Engineer: The target is UPF0235 protein DRR06_00145 from a Gammaproteobacteria bacterium: MRHYSWRQDTLLIYCHIQPNAAHSAIVGLYNERLKIRISAVATEGAANSCLVKYLAAQFGVPKNRVELIKGLTSRQKTIAITMPIKLPEQASIARA

The starting nanobody, numbered sequentially, is: EVKLVESGGGLVQPGGSLRLSCAASGSISPFRAMGWYRQTPGKQRDLVADIFLFGYTDYGDSVKGRFTISRDNTKNTVYLQMNSLKPEDTAVYYCYGEDDYGKKYWGQGTQVTVSS

Folding the sequences together gives this model.
């Protein structure tokens, strides 16, 4: 099972989120998901907001191209990124 | 009070088209997700399509390429264009919305019947 997929120009990322980190970082793969540390407290609103902002910066898009489509209240999340300009090396994602 | 009101259902011949609408009232902000499920008697509701606030869409396998979902965030309204209808599309279609807190809202359903 792969930690990402493409639907035309939209990238889907299947993530495992670790909040309360000192720094936000894409760590690598964990249990077939992209493990991401988030420098926000574990409350779902704070962690979700921080995650969206972080991924927007890493993939070179405005925040409204990053959408949390599954896992609103779960550490296992599915994120949609529309037309990403950059693919961070640590994410291990190939262009379609 | 949040209400979802469907319209546009009806009887249509195989190969025909219908357009469903669902307007949400009583909500101050747009739903993070809106969409449609369908149900035949004795079965669970199945995803037909959903659409997220910024345009991500998902479709049930049996309707891909035939149905198109869209939304108007200023009217908090979701639309389903159903083309190339088949008898197996016959069902009650339920409008669905999910708010920012994960709470789910359902419409009362509209009947779609595809028959010669």
């Amino acid at each position: 099972m792969r930690h990402y997929s493409w639907r035309q120009d939209t990238l889907l990322i299947y993530c495992h989120i670790q909040p309360n980190a000192a720094h936000s970082a894409i760590v690598g793969l964990y249990n077939e998901r992209l493990k991401i540390r988030i420098s926000a407290v574990a409350t779902e609103g704070a962690a979700n907001s921080c995650l969206v902002k972080y991924l927007a910066a890493q993939f070179g898009v405005p925040k409204n191209r990053v959408e949390l489509i599954k896992g609103l209240t779960s550490r296992q999340k599915t994120i949609a990124i529309t037309m990403p300009i950059k693919l961070p090396e640590q994410a291990s994602i190939a262009r379609a | 009070e949040v209400k979802l009101v469907e319209s546009g259902g009806g009887l249509v011949q195989p190969g025909g088209s219908l357009r469903l609408s669902c307007a949400a009232s009583g909500s101050i902000s747009p739903f993070r997700a809106m969409g449609w499920y369908r149900q035949t008697p004795g079965k669970q509701r199945d995803l037909v399509a959903d659409i997220f606030l910024f345009g991500y869409t998902d479709y049930g396998d049996s309707v891909k390429g035939r149905f198109t979902i869209s939304r108007d965030n200023t009217k908090n309204t979701v639309y389903l264009q159903m083309n190339s209808l088949k008898p197996e599309d016959t069902a009650v279609y339920y409008c669905y919305g999910e708010d920012d807190y994960g709470k789910k809202y359902w419409g009362q359903g509209t009947q779609v019947t595809v028959s010669s």

Analyst: All structures and mutation effects here come from computational predictions rather than measurements.

Engineer: The first candidate is T57R, in the binder's CDR2. Thr57 hydrogen-bonds through its backbone to target Arg7. What happens?

Analyst: Predicted binding is about the same, so the starting design stays. Arg57 keeps the bond, probably because a backbone contact depends little on the side chain.

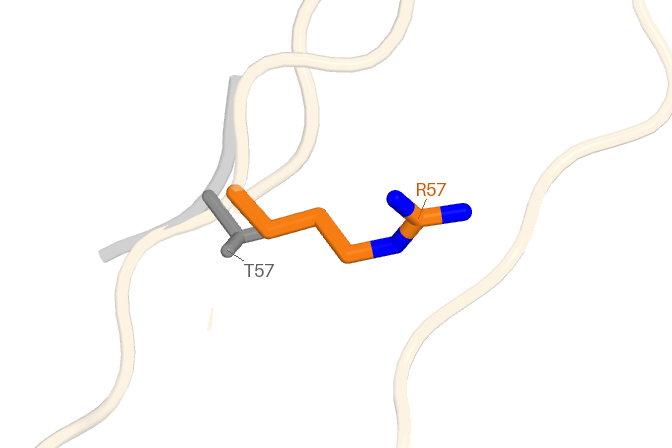
T57R is shown with no target residue close enough to draw; close-ups color old side chains gray, new ones orange and target residues blue. Only one of the repeated predictions is pictured each time, with dashes for its possible hydrogen bonds; the text counts only contacts that most of the models share.

Engineer: What about D58T? Binder Asp58 forms a salt bridge with target Arg7.

Analyst: It is predicted to bind worse. No reliable pose emerges, but neutral threonine cannot form that salt bridge, which may explain the loss.

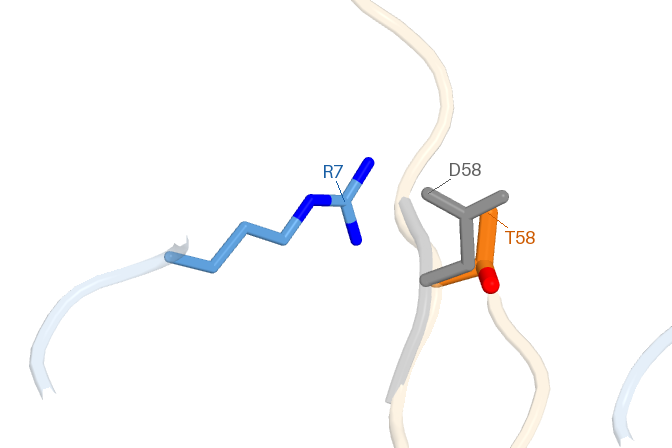
D58T is overlaid on the earlier pose beside target Arg7.

Engineer: And L53Y, where the binder's Leu53 backbone hydrogen-bonds to target Glu67?

Analyst: It underperforms the starting design by a wide margin in silico. Its placement is uncertain, and the old backbone contact doesn't explain why the side chain matters.

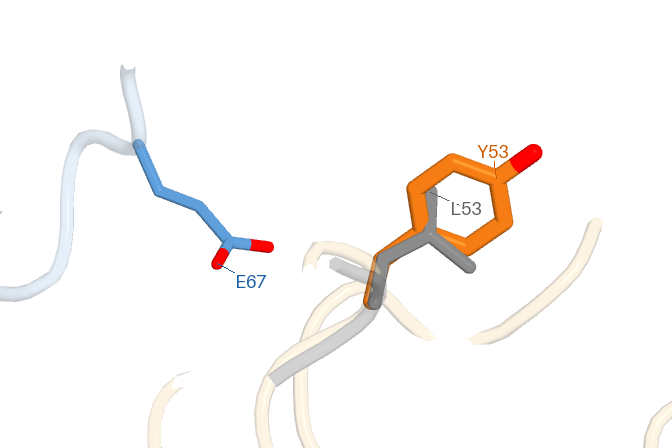
L53Y is laid onto the earlier pose with target Glu67.

Engineer: Binder Phe52 rests against target Glu67 and Ile69. How does F52L fare?

Analyst: It is predicted to bind far worse, with no dependable pose. Leucine is still hydrophobic, so the broad, flat ring may be what is missed.

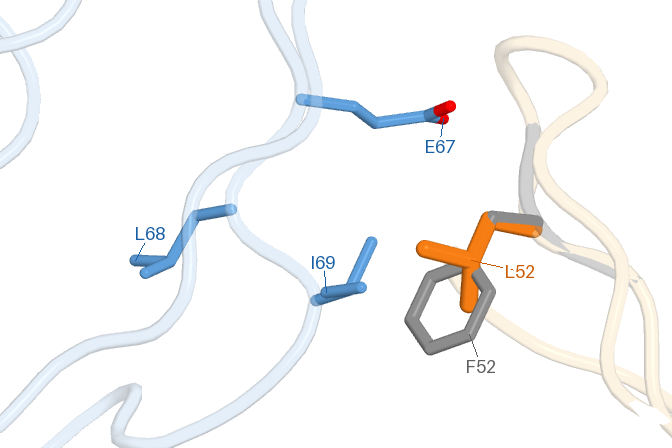
F52L appears on the earlier pose near target Glu67, Leu68 and Ile69.

Engineer: F52V+D100N replaces that same ring along with CDR3's Asp100, which only grazes target Leu72. What is the result?

Analyst: The pair underperforms heavily in silico and cannot be placed with confidence. Losing the ring is again a plausible cause, though the two effects can't be separated.

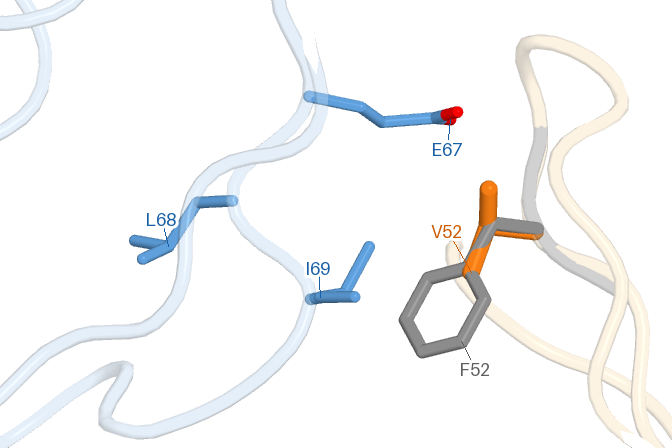
F52V is superimposed on the earlier pose by target Glu67, Leu68 and Ile69.

Engineer: In CDR1, Arg32 hydrogen-bonds to the backbone of target Leu68 and lies against target Leu72. What does R32P do?

Analyst: It is predicted to bind much worse, and its pose is unresolved. Proline lacks arginine's reach and hydrogen-bond donors, and it may also bend the loop.

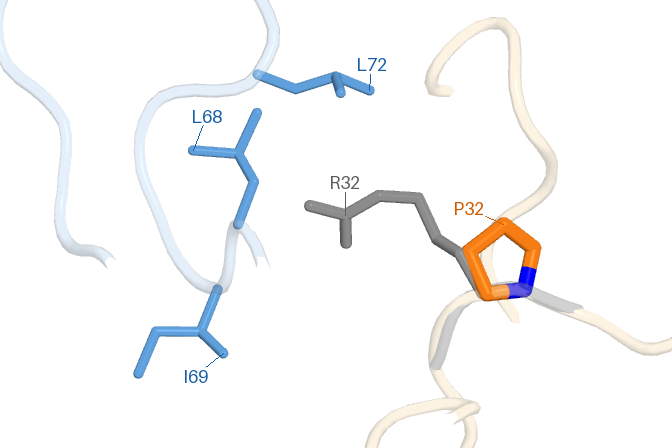
R32P is set on the earlier pose with target Leu68, Ile69 and Leu72.

Engineer: L53H returns to binder Leu53 and its backbone bond to target Glu67. How does histidine do?

Analyst: It falls far below the starting design in silico, without a trustworthy pose. Since tyrosine also fares badly, leucine's shape may help support this loop.

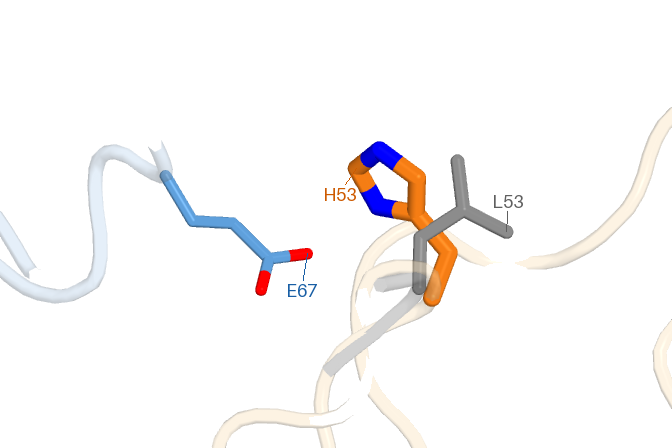
L53H is overlaid on the earlier pose next to target Glu67.

Engineer: And F54H? Binder Phe54 touches target Asn64 and Glu67, and its backbone hydrogen-bonds to the latter.

Analyst: It is predicted to bind far worse. The new contacts are uncertain, but a smaller, more polar ring may cover that patch poorly.

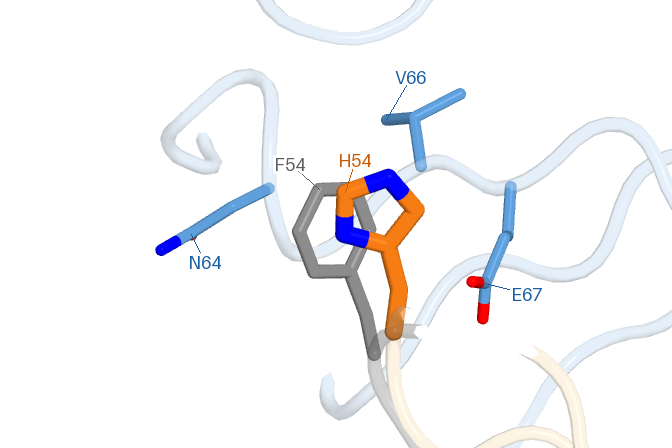
F54H sits on the earlier pose near target Asn64, Val66 and Glu67.

Engineer: F54P+Y96E changes the same phenylalanine plus CDR3's Tyr96, which has no consistent target contact. What follows?

Analyst: It is predicted to bind better and becomes the best design so far. The pose shifts, with binder Pro54 against target Ile69 and binder Glu96 forming a salt bridge to target Lys70. That lysine also gains a contact from binder Ala33 and a hydrogen bond from framework Tyr37, while binder Arg32 reaches target Ile69.

In exchange, binder Leu53 loses its bond to target Glu67, and binder Tyr56 loses its hydrogen bond to target Arg7 and its contact with Ile69. Surrounding the lysine may outweigh those losses, but neither mutation can take the credit alone.

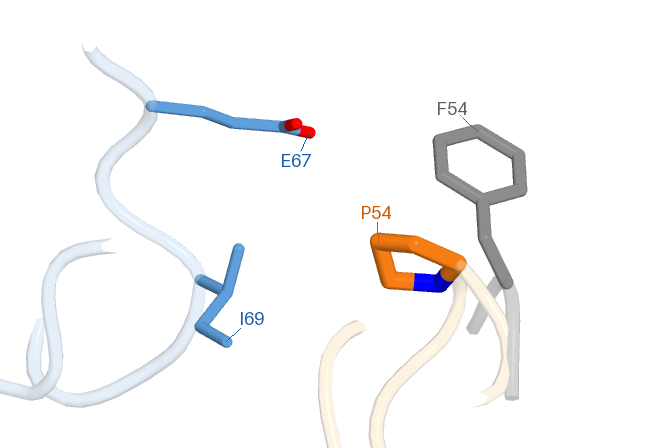
F54P is shown with target Glu67 and Ile69, the old binder laid onto the new pose.

Engineer: With both carried forward, what does D100M do? Binder Asp100 just brushes target Leu72.

Analyst: It outperforms the best design so far in silico and is kept. Met100 also only brushes that leucine, so the contacts don't explain the gain.

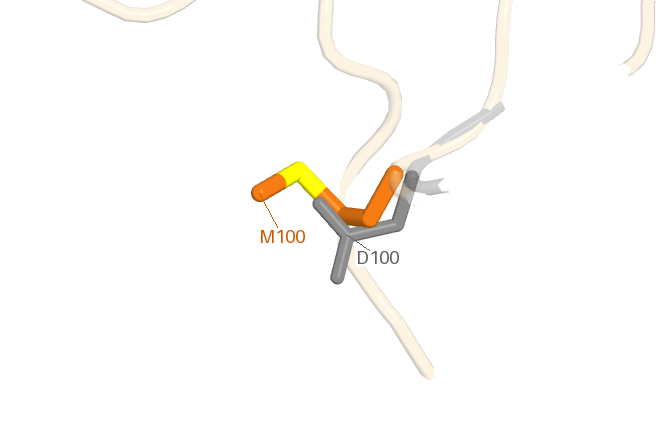
D100M is shown with no target residue near enough to draw.

Engineer: The base is now F54P+Y96E+D100M. What about Y56P, where binder Tyr56 lies across target Arg7, Thr10 and Leu12?

Analyst: It is predicted to bind far worse. Pro56 retains only the leucine contact, although binder Asp58 gains a hydrogen bond to target Ser5. Proline probably cannot span the surface that tyrosine covers.

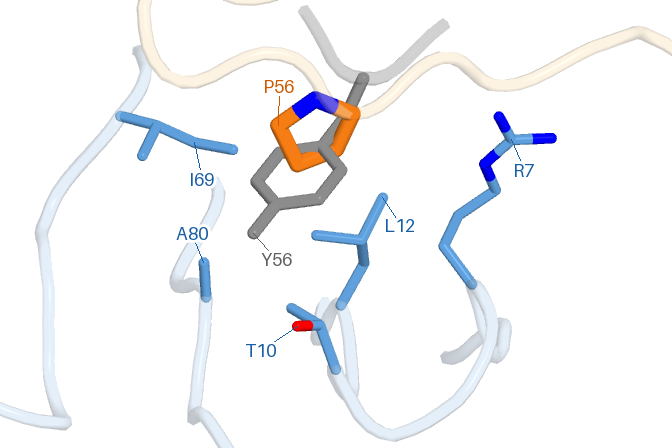
Y56P is shown among target Arg7, Thr10, Leu12, Ile69 and Ala80.

Engineer: P54N+Y56I replaces that tyrosine along with binder Pro54, which touches target Ile69. How does it compare?

Analyst: It underperforms the best design so far in silico. Asn54 hydrogen-bonds to target Glu67, Ile56 reaches only target Leu12, and binder Phe52 loses contact with target Thr78. Reduced packing is a likely cause, and either mutation could contribute.

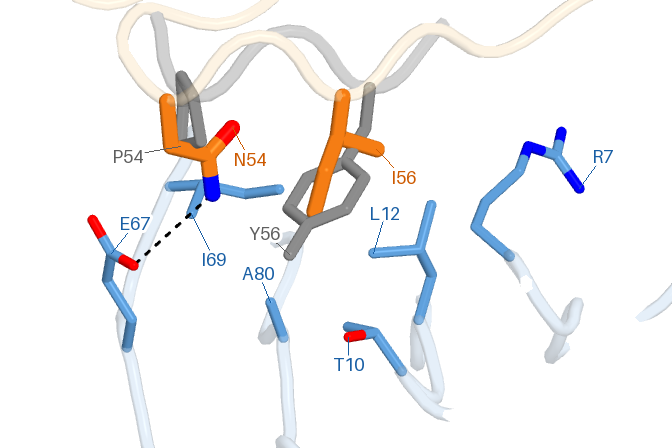
P54N+Y56I is shown with target Arg7, Thr10, Leu12, Glu67, Ile69 and Ala80.

Engineer: Binder Asp50 makes a salt bridge with target Lys70. What happens with D50Y?

Analyst: It is predicted to bind much worse and yields no reliable pose. Tyrosine removes a negative charge and may crowd the lysine.

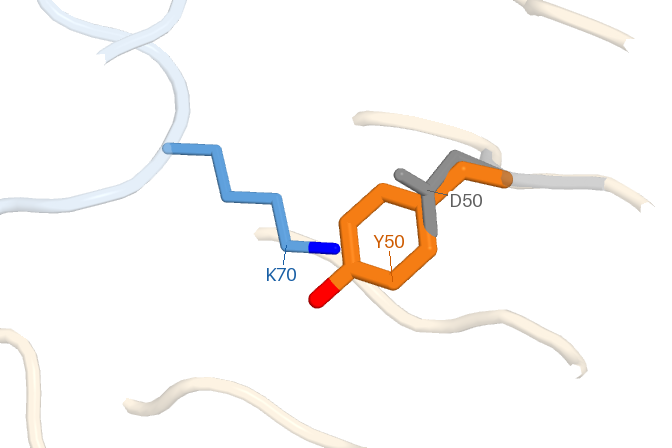
D50Y is laid onto the earlier pose beside target Lys70.

Engineer: And P54R alone, replacing the binder proline that meets target Ile69?

Analyst: It underperforms sharply in silico. Arg54 forms a salt bridge with target Glu67 instead, and binder Arg32 loses contact with target Leu72. As with asparagine, a polar link to that glutamate seems a poor substitute for proline's compact fit or rigidity.

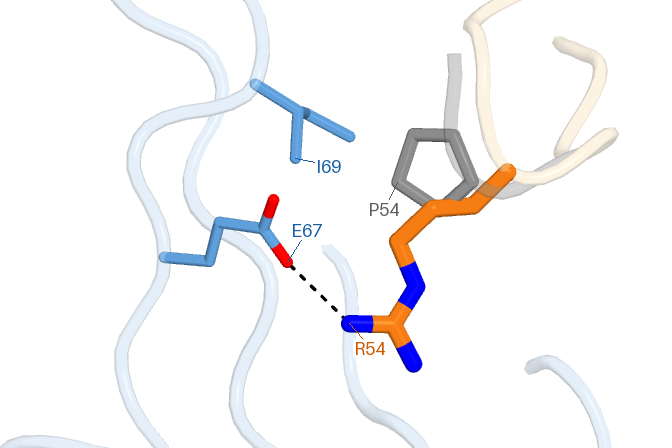
P54R appears with target Glu67 and Ile69.

Engineer: How about Y56N, at the binder tyrosine covering target Arg7, Thr10 and Leu12?

Analyst: It is predicted to bind far worse, with its placement in doubt. Together with the proline and isoleucine candidates, this suggests that the patch suits a large aromatic side chain.

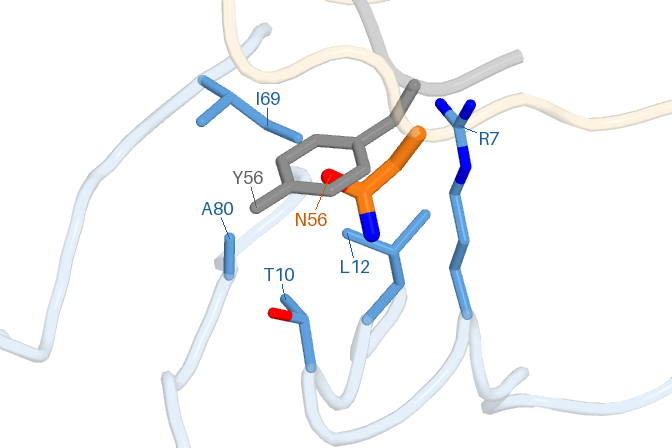
Y56N is drawn with target Arg7, Thr10, Leu12, Ile69 and Ala80.

Engineer: In CDR3, the Gly102 backbone hydrogen-bonds to target Thr73. What does G102Q do?

Analyst: It underperforms by a large margin in silico, and no clear pose emerges. Glycine may permit a close approach or a backbone turn that glutamine cannot match.

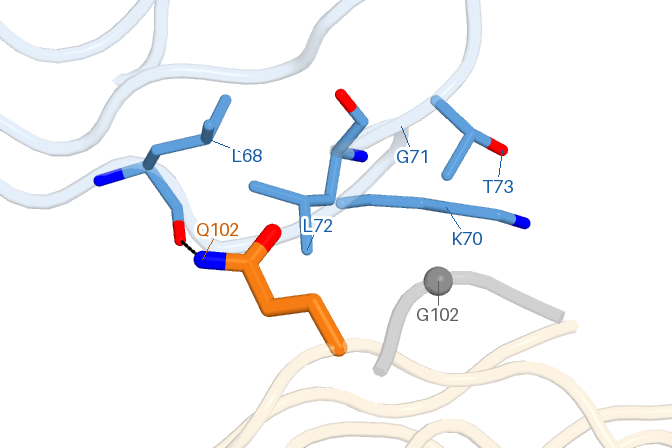
G102Q is shown near target Leu68, Lys70, Gly71, Leu72 and Thr73.

Engineer: What about F52W+T57R? Binder Phe52 now sits against target Ile69, Lys70 and Thr78, while binder Thr57 has its backbone bond to target Arg7.

Analyst: The pair is predicted to bind far worse and has no dependable pose. T57R made little difference in the starting design, so tryptophan's bulk is the likelier cause, though the pose has since shifted and F52W isn't isolated.

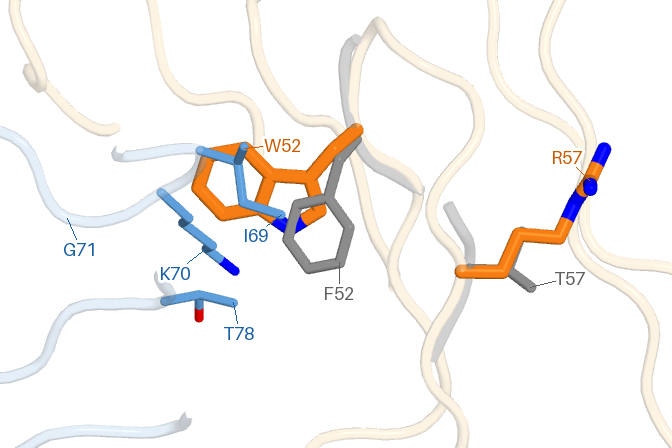
F52W+T57R is overlaid on the earlier pose with target Ile69, Lys70, Gly71 and Thr78.

Engineer: And D58W+Y101N? Binder Asp58 pairs with target Arg7 and both touches and hydrogen-bonds to target Tyr14. Binder Tyr101 skims target Leu72 and Thr73.

Analyst: It greatly underperforms in silico. Trp58 leans on target Met1 and Tyr14 without either polar link, while Asn101 skims the same residues as before. Binder Arg32 also loses its bond to target Leu68. The missing salt bridge may matter, as with D58T, but the second mutation could contribute.

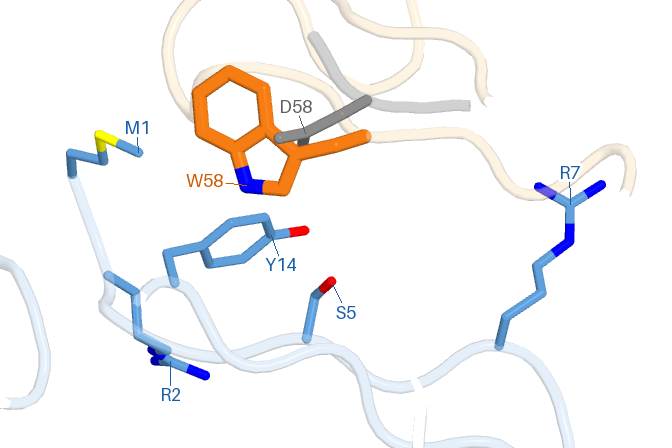
D58W is shown with target Met1, Arg2, Ser5, Arg7 and Tyr14.

Engineer: How does F52Y fare, at the binder ring contacting target Ile69, Lys70 and Thr78?

Analyst: It is predicted to bind better than the best design so far and is kept. Tyr52 contacts the same residues. It likely preserves a ring shape that leucine, valine and tryptophan cannot supply, but the contacts don't show why the hydroxyl helps.

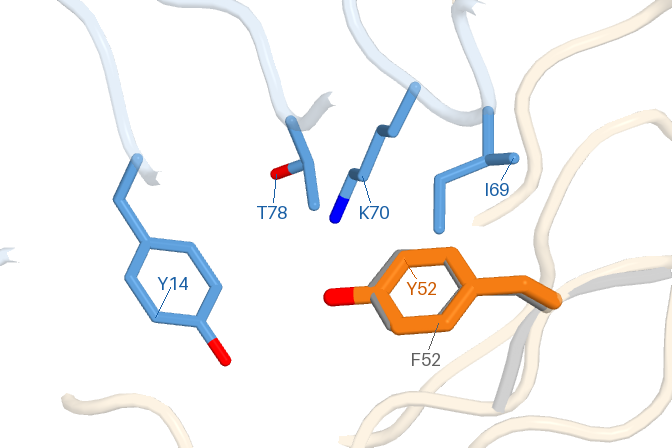
F52Y is shown beside target Tyr14, Ile69, Lys70 and Thr78.

Engineer: Which design is best overall?

Analyst: The one carrying F52Y+F54P+Y96E+D100M, which is predicted to bind far better than the start and has a confidently modelled interface: EVKLVESGGGLVQPGGSLRLSCAASGSISPFRAMGWYRQTPGKQRDLVADIYLPGYTDYGDSVKGRFTISRDNTKNTVYLQMNSLKPEDTAVYYCEGEDMYGKKYWGQGTQVTVSS

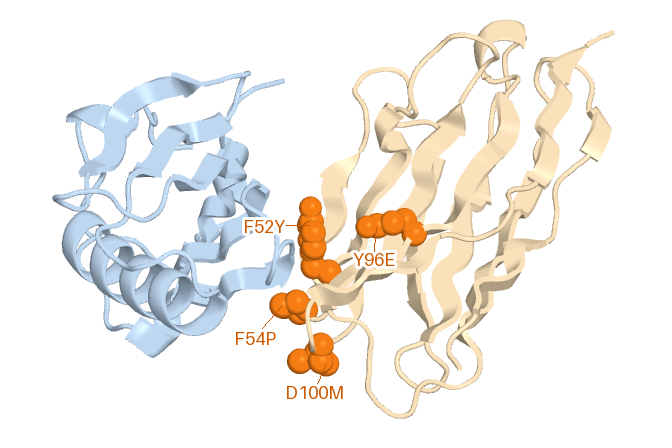
The whole final complex shows the target in pale blue, the binder in pale orange and the mutated side chains as orange spheres.

Engineer: What does this target want from a binder?

Analyst: The predictions favor surrounding target Lys70 with acidic side chains at binder positions 50 and 96, supported by binder Ala33, Tyr37 and Glu98. They also favor aspartate at binder position 58, facing target Arg7 and Tyr14.

Against the target's strands, they prefer a single aromatic ring at binder position 52, ideally tyrosine, and another tyrosine at 56. In the shifted pose, compact Pro54 suits target Ile69. The binder's Arg32, Glu98 and Gly102 hydrogen-bond along the target stretch from Leu68 to Thr73. Binder Leu53 and Met100 are favored too, for reasons the contacts leave open.

The predictions argue against removing the acids at binder positions 50 and 58, shrinking the rings at 52 and 56, putting a ring at 53, or replacing Arg32 with proline or Gly102 with glutamine. Tryptophan at 52 is also suspect. A new salt bridge is no guarantee of a computed gain, as P54R shows when it gives up existing packing to make one.